# Reading the interface between a minibinder and a PPC domain protein

Our target was a PPC domain-containing protein from Spartinivicinus marinus, and the sequence used may represent a single domain of it. The site ran across several strands and their neighboring loops, offering a binder both aromatic side chains to lean against and backbone to pair with.

Here is the target: MFIPAGTKTLKLSLTGGEGNADLYVSEAINGWPSATENDFSSTEEYSTDLIEINNPTSDQFYHIMIAPASTYSNVSLKAELIN

And here is the starting minibinder, 94 residues long: GVRLIIKIKKKKVKPKNLPSNEELKEFKEKFPGFIGPIKIEDPDGKEEPEIEVVQKFESKEAAEAAAKAAKEAAKELAKKNGEEIDVEIEIEEN

Folding the sequences together gives this model.
């Protein structure tokens, strides 16, 4: 996900659906995230996860991954760019 | 202010190799509204992801311009990848 200049907070949430999905994030320079190597993670029970990144590095990409902790369906990812 | 809400739903999902940072940068330069891909790991491969992006603007005109650019970029990426997408735009004024 591209982070525009002037972004103060990147807020990511997984909501809804069934099962259990986890959320992983890395700065693009560090590569794509995995369950074992990432810059930020949320592994809450069920498909409700939250990551809040304050003062993100701007004018570049953050890599976002959604992965199963268990089989999941119909989740929604919300990304808020707060300036 | 004005809130722009961009909802993207893929109708047809084909897992492909993830783009390099250089490929993302080049696509962003060509299509400034480009948000970027999300890596979805789903063992069944049938799950339809919904992605919502929320951003604030100082005016309706700025939000509308950003919405047009984002929709164009999403459709061009989907065309390049052989994917079908729905893009829904919501603009909320205070």
């Amino acid at each position: 996900m591209f982070i525009p200049a002037g972004t103060k907070t990147l807020k990511l949430s997984l909501t809804g659906g069934e099962g259990n999905a986890d959320l992983y994030v890395s700065e693009a320079i560090n590569g794509w995230p995995s369950a074992t190597e990432n810059d930020f993670s949320s592994t809450e029970e069920y498909s409700t996860d939250l990551i809040e990144i304050n003062n993100p590095t701007s004018d570049q990409f953050y890599h976002i991954m959604i992965a199963p902790a268990s089989t999941y369906s119909n989740v929604s990812l919300k990304a808020e760019l707060i300036n | 202010g004005v809130r722009l809400i961009i909802k993207i739903k893929k109708k047809k999902v084909k897992p492909k190799n993830l783009p390099s940072n250089e490929e993302l940068k080049e696509f962003k330069e060509k299509f400034p509204g480009f948000i970027g891909p999300i890596k979805i790991e789903d063992p069944d491969g049938k799950e339809e992801p919904e992605i919502e992006v929320v951003q604030k603007f100082e005016s309706k005109e700025a939000a509308e311009a950003a919405a047009k650019a984002a929709k164009e970029a999403a459709k061009e990426l989907a065309k390049k990848n052989g994917e079908e997408i729905d893009v829904e735009i919501e603009i909320e004024e205070n």

Every complex I describe was modelled, and every binding outcome was a prediction from those models, with nothing measured.

At the start, the binder's first helix lay against target F2, A28, F61 and H63, and the loop before it touched target W32. A long loop crossed target I64 through P68 and reached target Y72. The binder's second strand then paired with target L77 through L81.

Each new design was made from the best one so far, which I'll call the working design, and its replacements were kept only if predicted binding improved. Residues belong to the binder unless I assign them to the target.

## The first helix and the contacts beyond it

The first design tried K28R and E41N, and predicted binding dropped. On the helix, arginine kept the lysine's contacts with target F2 and F61 and added a salt bridge to target D59. In the long loop, N41 stayed paired with target I66 but lost the backbone hydrogen bond to target Y72. That loss may have outweighed the new salt bridge.

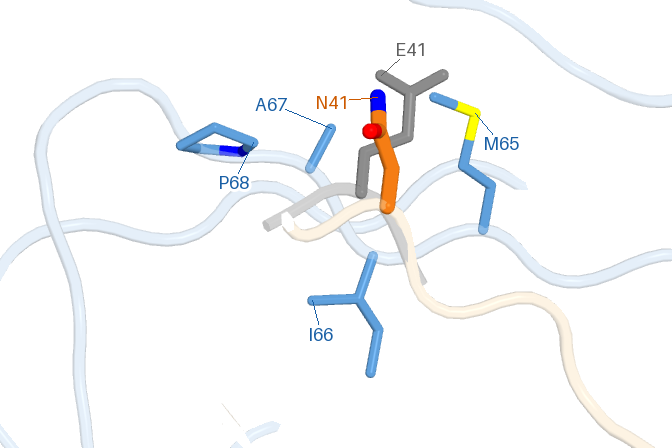
E41N beside target M65 through P68, with the old side chain gray, the new one orange and target residues blue. These views use one predicted model apiece and draw its polar contacts as dashes; some don't hold up in repeat predictions, and the text doesn't count them.

Once N21D and E52R were made, the binder was expected to grip far more loosely. N21, on the helix, had hydrogen-bonded to target H63 and the backbone of target A28, while E52 had paired with the target strand. Now the binder could not be placed reliably. Aspartate lacks asparagine's hydrogen-bond donor, which is one possible reason, though either replacement could have been responsible.

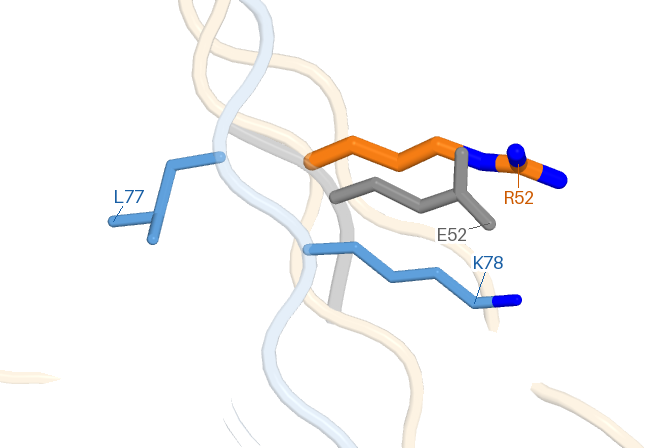
E52R, shown with target L77 and K78.

Now, when it came to N21H with V54P, modelled binding got much worse. Again there was no trustworthy arrangement to inspect. V54, on the second strand, had shared backbone hydrogen bonds with target A79 and L81, and proline has no amide hydrogen to offer. Histidine may also have been too bulky for the asparagine's place.

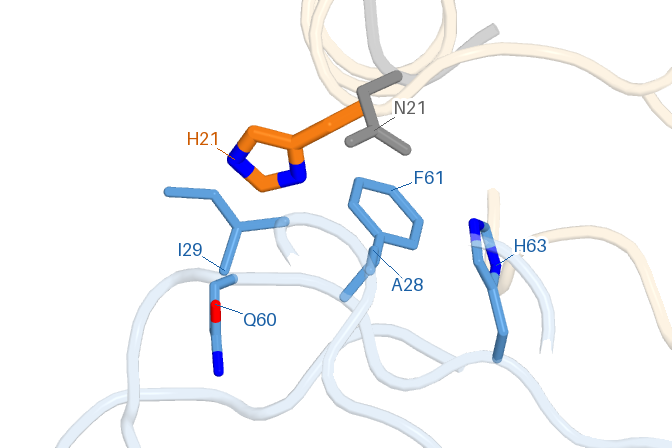
N21H among target A28, I29, F61 and H63.

P19W and K28E greatly weakened predicted binding. The loop proline had rested against target W32 and hydrogen-bonded to it through the backbone, whereas tryptophan found no lasting contact. E28 traded target F2 for target M1 while keeping target F61. L18 also left target W32, and N21 left target A28, suggesting that this whole stretch had loosened.

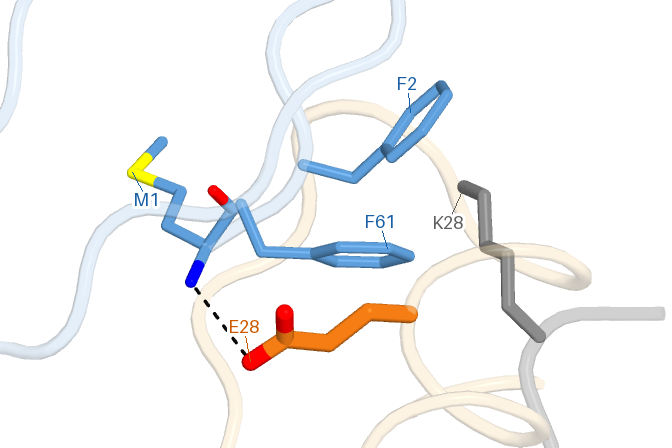
K28E with target M1, F2 and F61.

Under N21Q and D44Y, the computed interface became far weaker. Glutamine, one carbon longer than asparagine, still bonded to the backbone of target A28 but missed target H63. Tyrosine in the long loop settled against target T71, which aspartate had only grazed, and P19 lost its bond to target W32. Side-chain length may therefore matter at position 21.

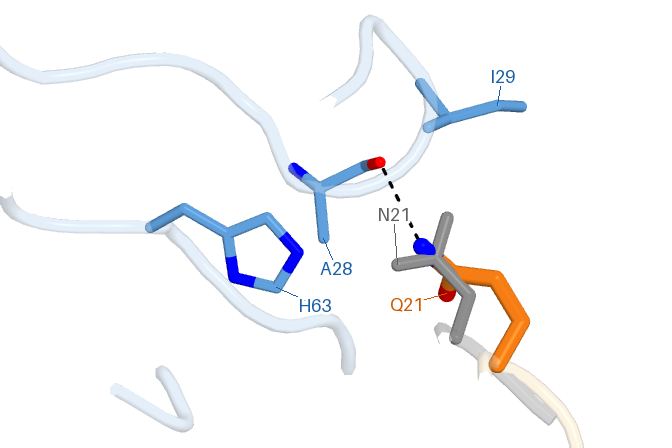
N21Q near target A28, I29 and H63.

## The second strand and the long loop

I35L and E50D left the predicted hold much looser. Both kept their backbone pairing and even extended it, loop residue L35 to target M1 and strand residue D50 to target V75. P19 lost its hydrogen bond to target W32, but these contacts hardly explain so large a decline. The starting sequence remained the working design.

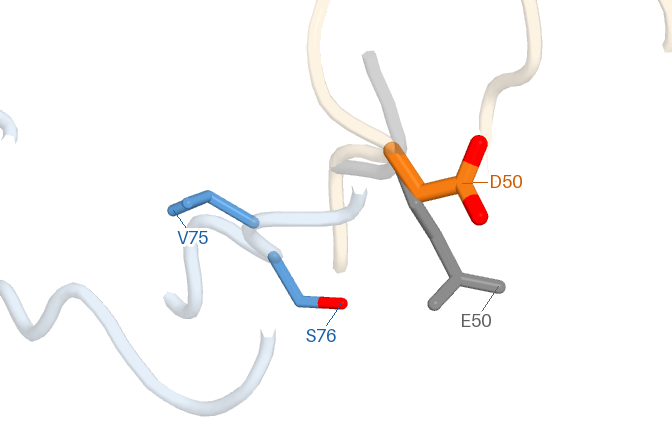
E50D beside target V75 and S76.

The next design tried D42N and E50V, and modelled binding rose. D42 had scarcely reached target Y72, whereas N42 lay against it. V50 kept its backbone bond to target L77 and added pairing with target V75, although E41 slipped off target M65. Valine favors strands, and a neutral side chain may sit more easily beside an aromatic ring, so either could have helped. This became the working design.

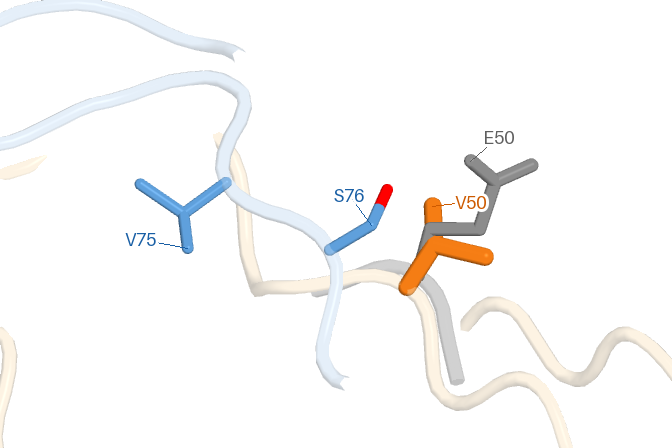
E50V, shown with target V75 and S76.

With D44E and V50A in place, the binder was predicted to grip about as tightly as the working design. Alanine preserved the backbone bonds to target V75 and L77, and position 44 gave up only a faint touch on target T71. N42 gained a bond to the backbone of target Y72, perhaps offsetting lost contacts with target L77 and K78. Neither replacement was kept.

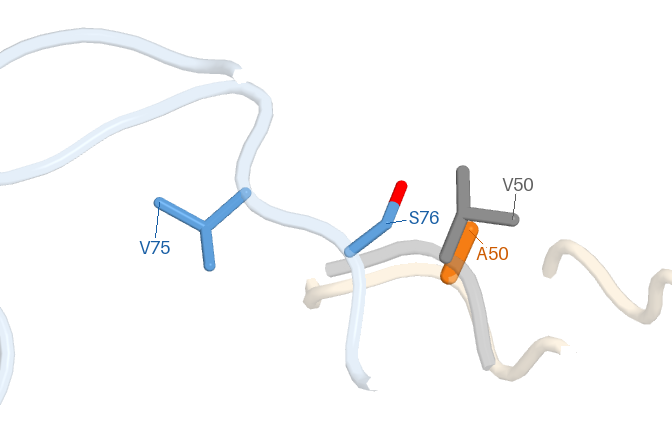
V50A next to target V75 and S76.

As for I38L with V54E, computed binding got far worse. In the long loop, leucine still touched target I64 and L77 but lost the isoleucine's contact with target I66. E54 formed a salt bridge with target K78, yet also sat close to the negative charge of target E80. A poorer hydrophobic fit, charge repulsion or both could account for the result.

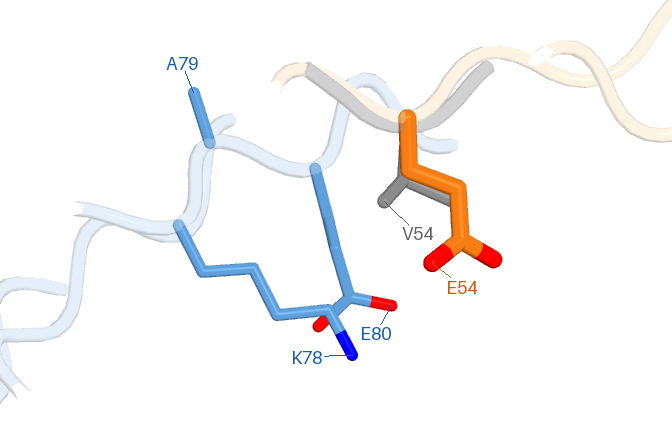
V54E with target K78, A79 and E80.

P49V and V50A sharply weakened modelled binding. Proline, just before the second strand, had leaned on target I66, and valine met target V75 instead. A50 kept its backbone pairing and touched target S76. Since V50A had been tolerated alongside D44E, I suspect the loss of the proline, although that replacement was never made alone.

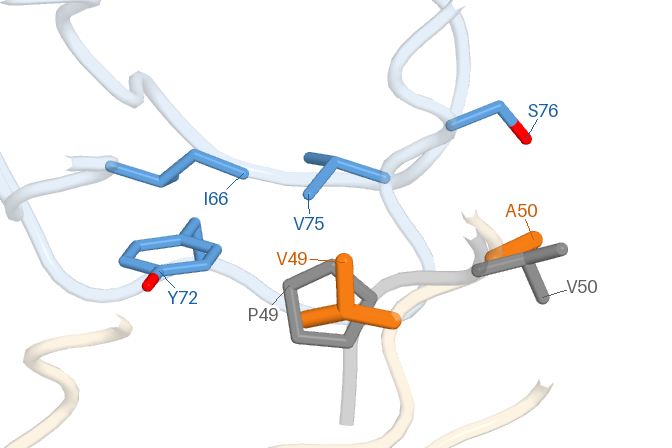
V50A and P49V among target I66, Y72, V75 and S76.

Under E41D and D44K, the predicted interface was about as strong as before. D41 retained the backbone bonds to target I66 and Y72 and added contacts with target M65 and P68. Lysine, like the aspartate before it, merely brushed target T71, which may be why reversing that charge was tolerated. The working design stood.

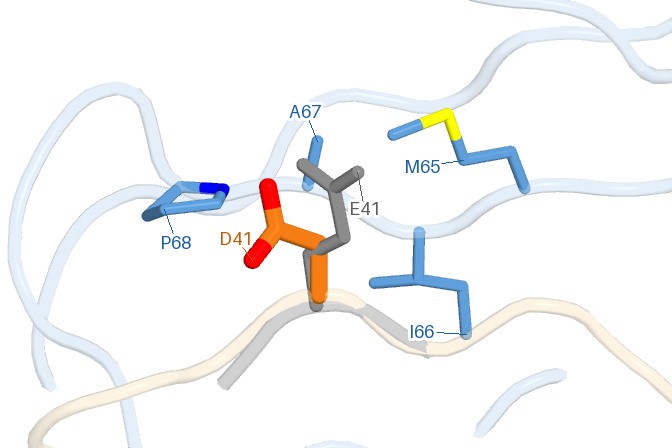
E41D alongside target M65, I66, A67 and P68.

N42L and V54Y left the computed hold tighter. Leucine stayed against target Y72, while nearby P43 gained contacts with target T71 and Y72, and K46 with target S73. Tyrosine kept the valine's backbone pairing and its contacts with target K78 and E80, though E52 lost touch with target K78. Leucine's nonpolar surface and tyrosine's broad ring plausibly covered the same partners better. Both joined V50 in the working design.

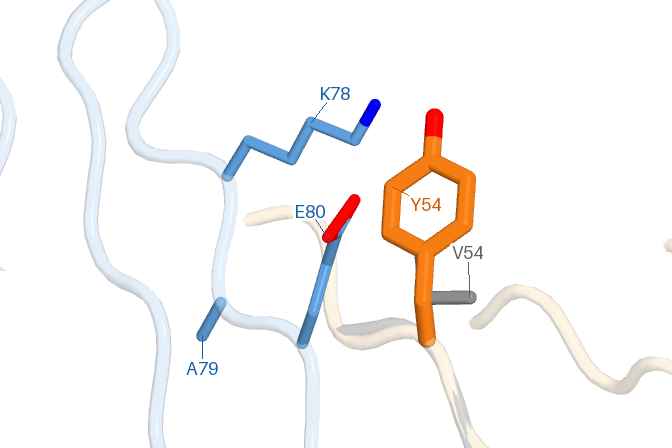
V54Y beside target K78, A79 and E80.

## The loops and the target's hydrophobic surface

Another design tried P49F and E52D, and predicted binding fell steeply. Phenylalanine reached beyond target I66 to target Y72, V75, S76 and L77, and D52 kept the strand pairing. But P19 came away from target W32, and I38 from target I66. The large ring may have gained its local contacts by displacing the binder elsewhere.

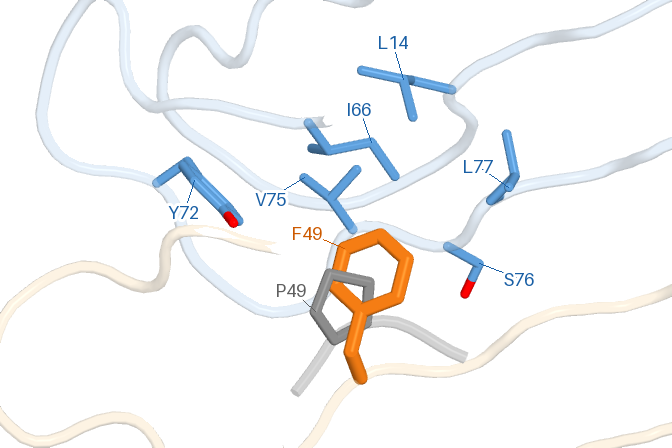
P49F among target I66, Y72, V75, S76 and L77.

Once P19M and Y54S were made, the expected grip was far looser. Methionine only skimmed target W32, without the proline's backbone bond. Serine kept the strand paired but no longer covered target K78 and E80. Both positions thus gave up side-chain contact, which a new salt bridge from R3 to target E80 apparently could not repay.

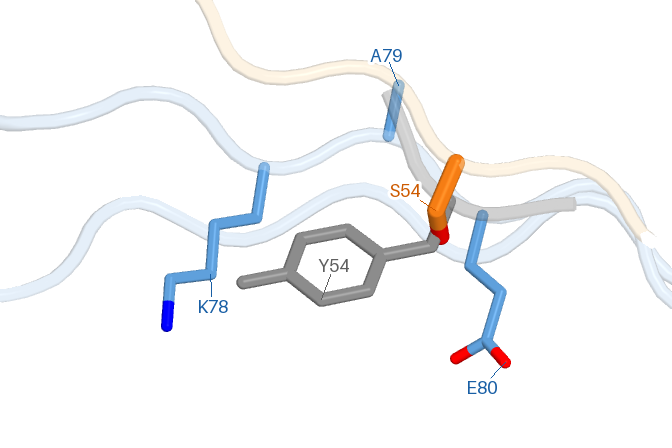
Y54S with target K78, A79 and E80.

When it came to L24I with I35V, modelled binding got much worse. L24, on the helix, had rested on target F61, and I35 had touched target M1 while pairing with target F2. These replacements look mild, but no dependable placement emerged, so there are no new contacts to explain the result. Isoleucine's branching near the backbone may have suited the helix less well.

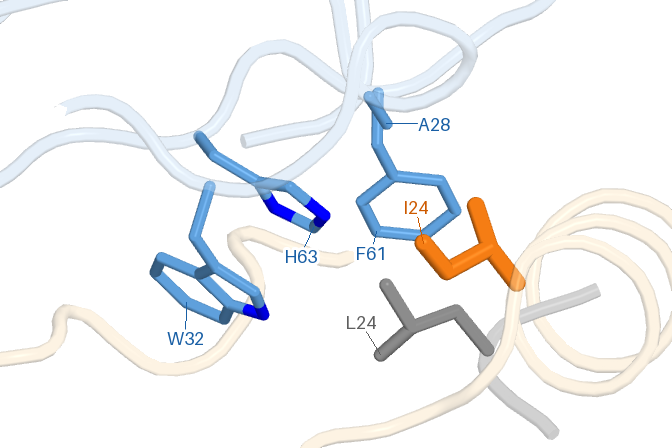
L24I near target A28, W32, F61 and H63.

F34L and E41D greatly weakened computed binding. Loop residue F34 had lain against target F61, whereas leucine moved to target P4 and L81 and paired with target F2. Its neighbor I35 lost target M1 and F2, and I38 lost target I66. D41 kept its backbone bonds and had been tolerated in an earlier design, so losing the aromatic ring seems the likelier cause.

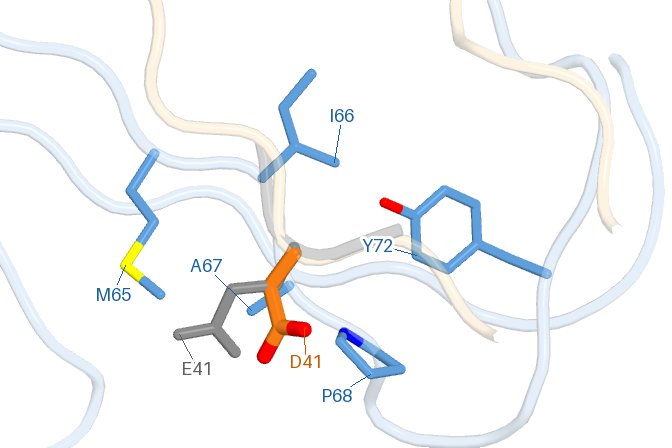
E41D with target M65 through P68 and Y72.

Under K28L and P43M, the predicted interface became far weaker. Leucine preserved the contacts with target F2 and F61, but methionine met target P68 where proline had met target T71 and Y72. I35 and I38 lost contacts too. Proline's rigidity may have helped shape the long loop, though the two replacements cannot be separated.

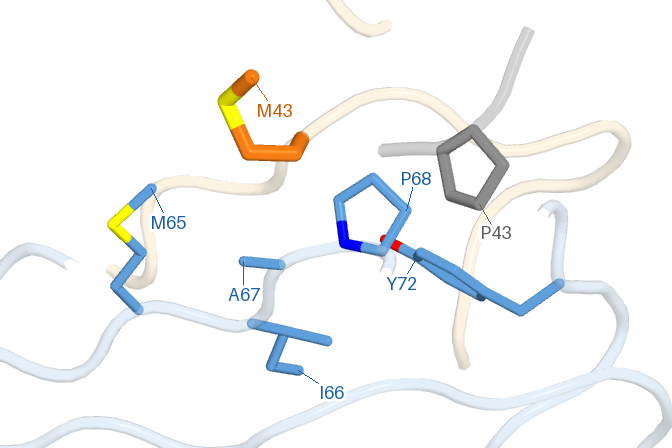
P43M near target M65 through P68 and Y72, with the old binder laid onto the new pose.

L24M and E41V left the modelled hold much looser. L24 had contacted target F61, and E41 had touched target A67 while making backbone bonds to target I66 and Y72. The new complex was too uncertain to interpret. A more flexible side chain on the helix or a branched one in the loop might have disturbed the fit, and neither was kept.

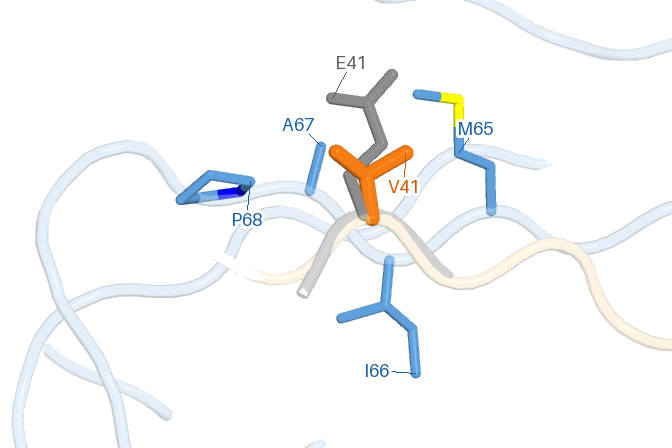
E41V beside target M65, I66, A67 and P68.

## The interface as a whole

The best design overall was the one that introduced N42L and V54Y. It differed from the start by D42L, E50V and V54Y, and it had better predicted binding and a confidently modelled interface.

Here is its sequence: GVRLIIKIKKKKVKPKNLPSNEELKEFKEKFPGFIGPIKIELPDGKEEPVIEVYQKFESKEAAEAAAKAAKEAAKELAKKNGEEIDVEIEIEEN

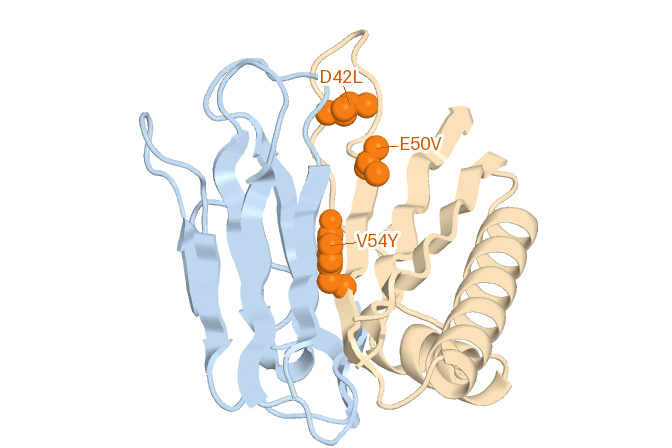
The whole final complex, with the target pale blue, the binder pale orange and side chains that differ from the start as orange spheres.

So what did this target want? Replacements always came in pairs, so preferences at single positions are inferences. The predictions favored a foundation of backbone pairing, from K39 and E41 to target I64 and I66, and from positions 50, 52 and 54 to target V75 through L81. On that foundation they favored uncharged side chains: a strand-forming valine at 50, a broad aromatic at 54 over target K78 and E80, and leucine at 42 against target Y72.

They also favored keeping the short amide of N21 between target A28 and H63, along with L24, K28 and F34 on target F61, the isoleucines at 35 and 38, and the prolines at 19, 43 and 49. Position 44, at the rim, appeared more forgiving.

They argued against proline, serine or glutamate at 54, and against reshaping the hydrophobic anchors, even with similar residues. An added salt bridge or a wider local contact seemed a poor bargain whenever the binder let go of target W32 or I66 in exchange.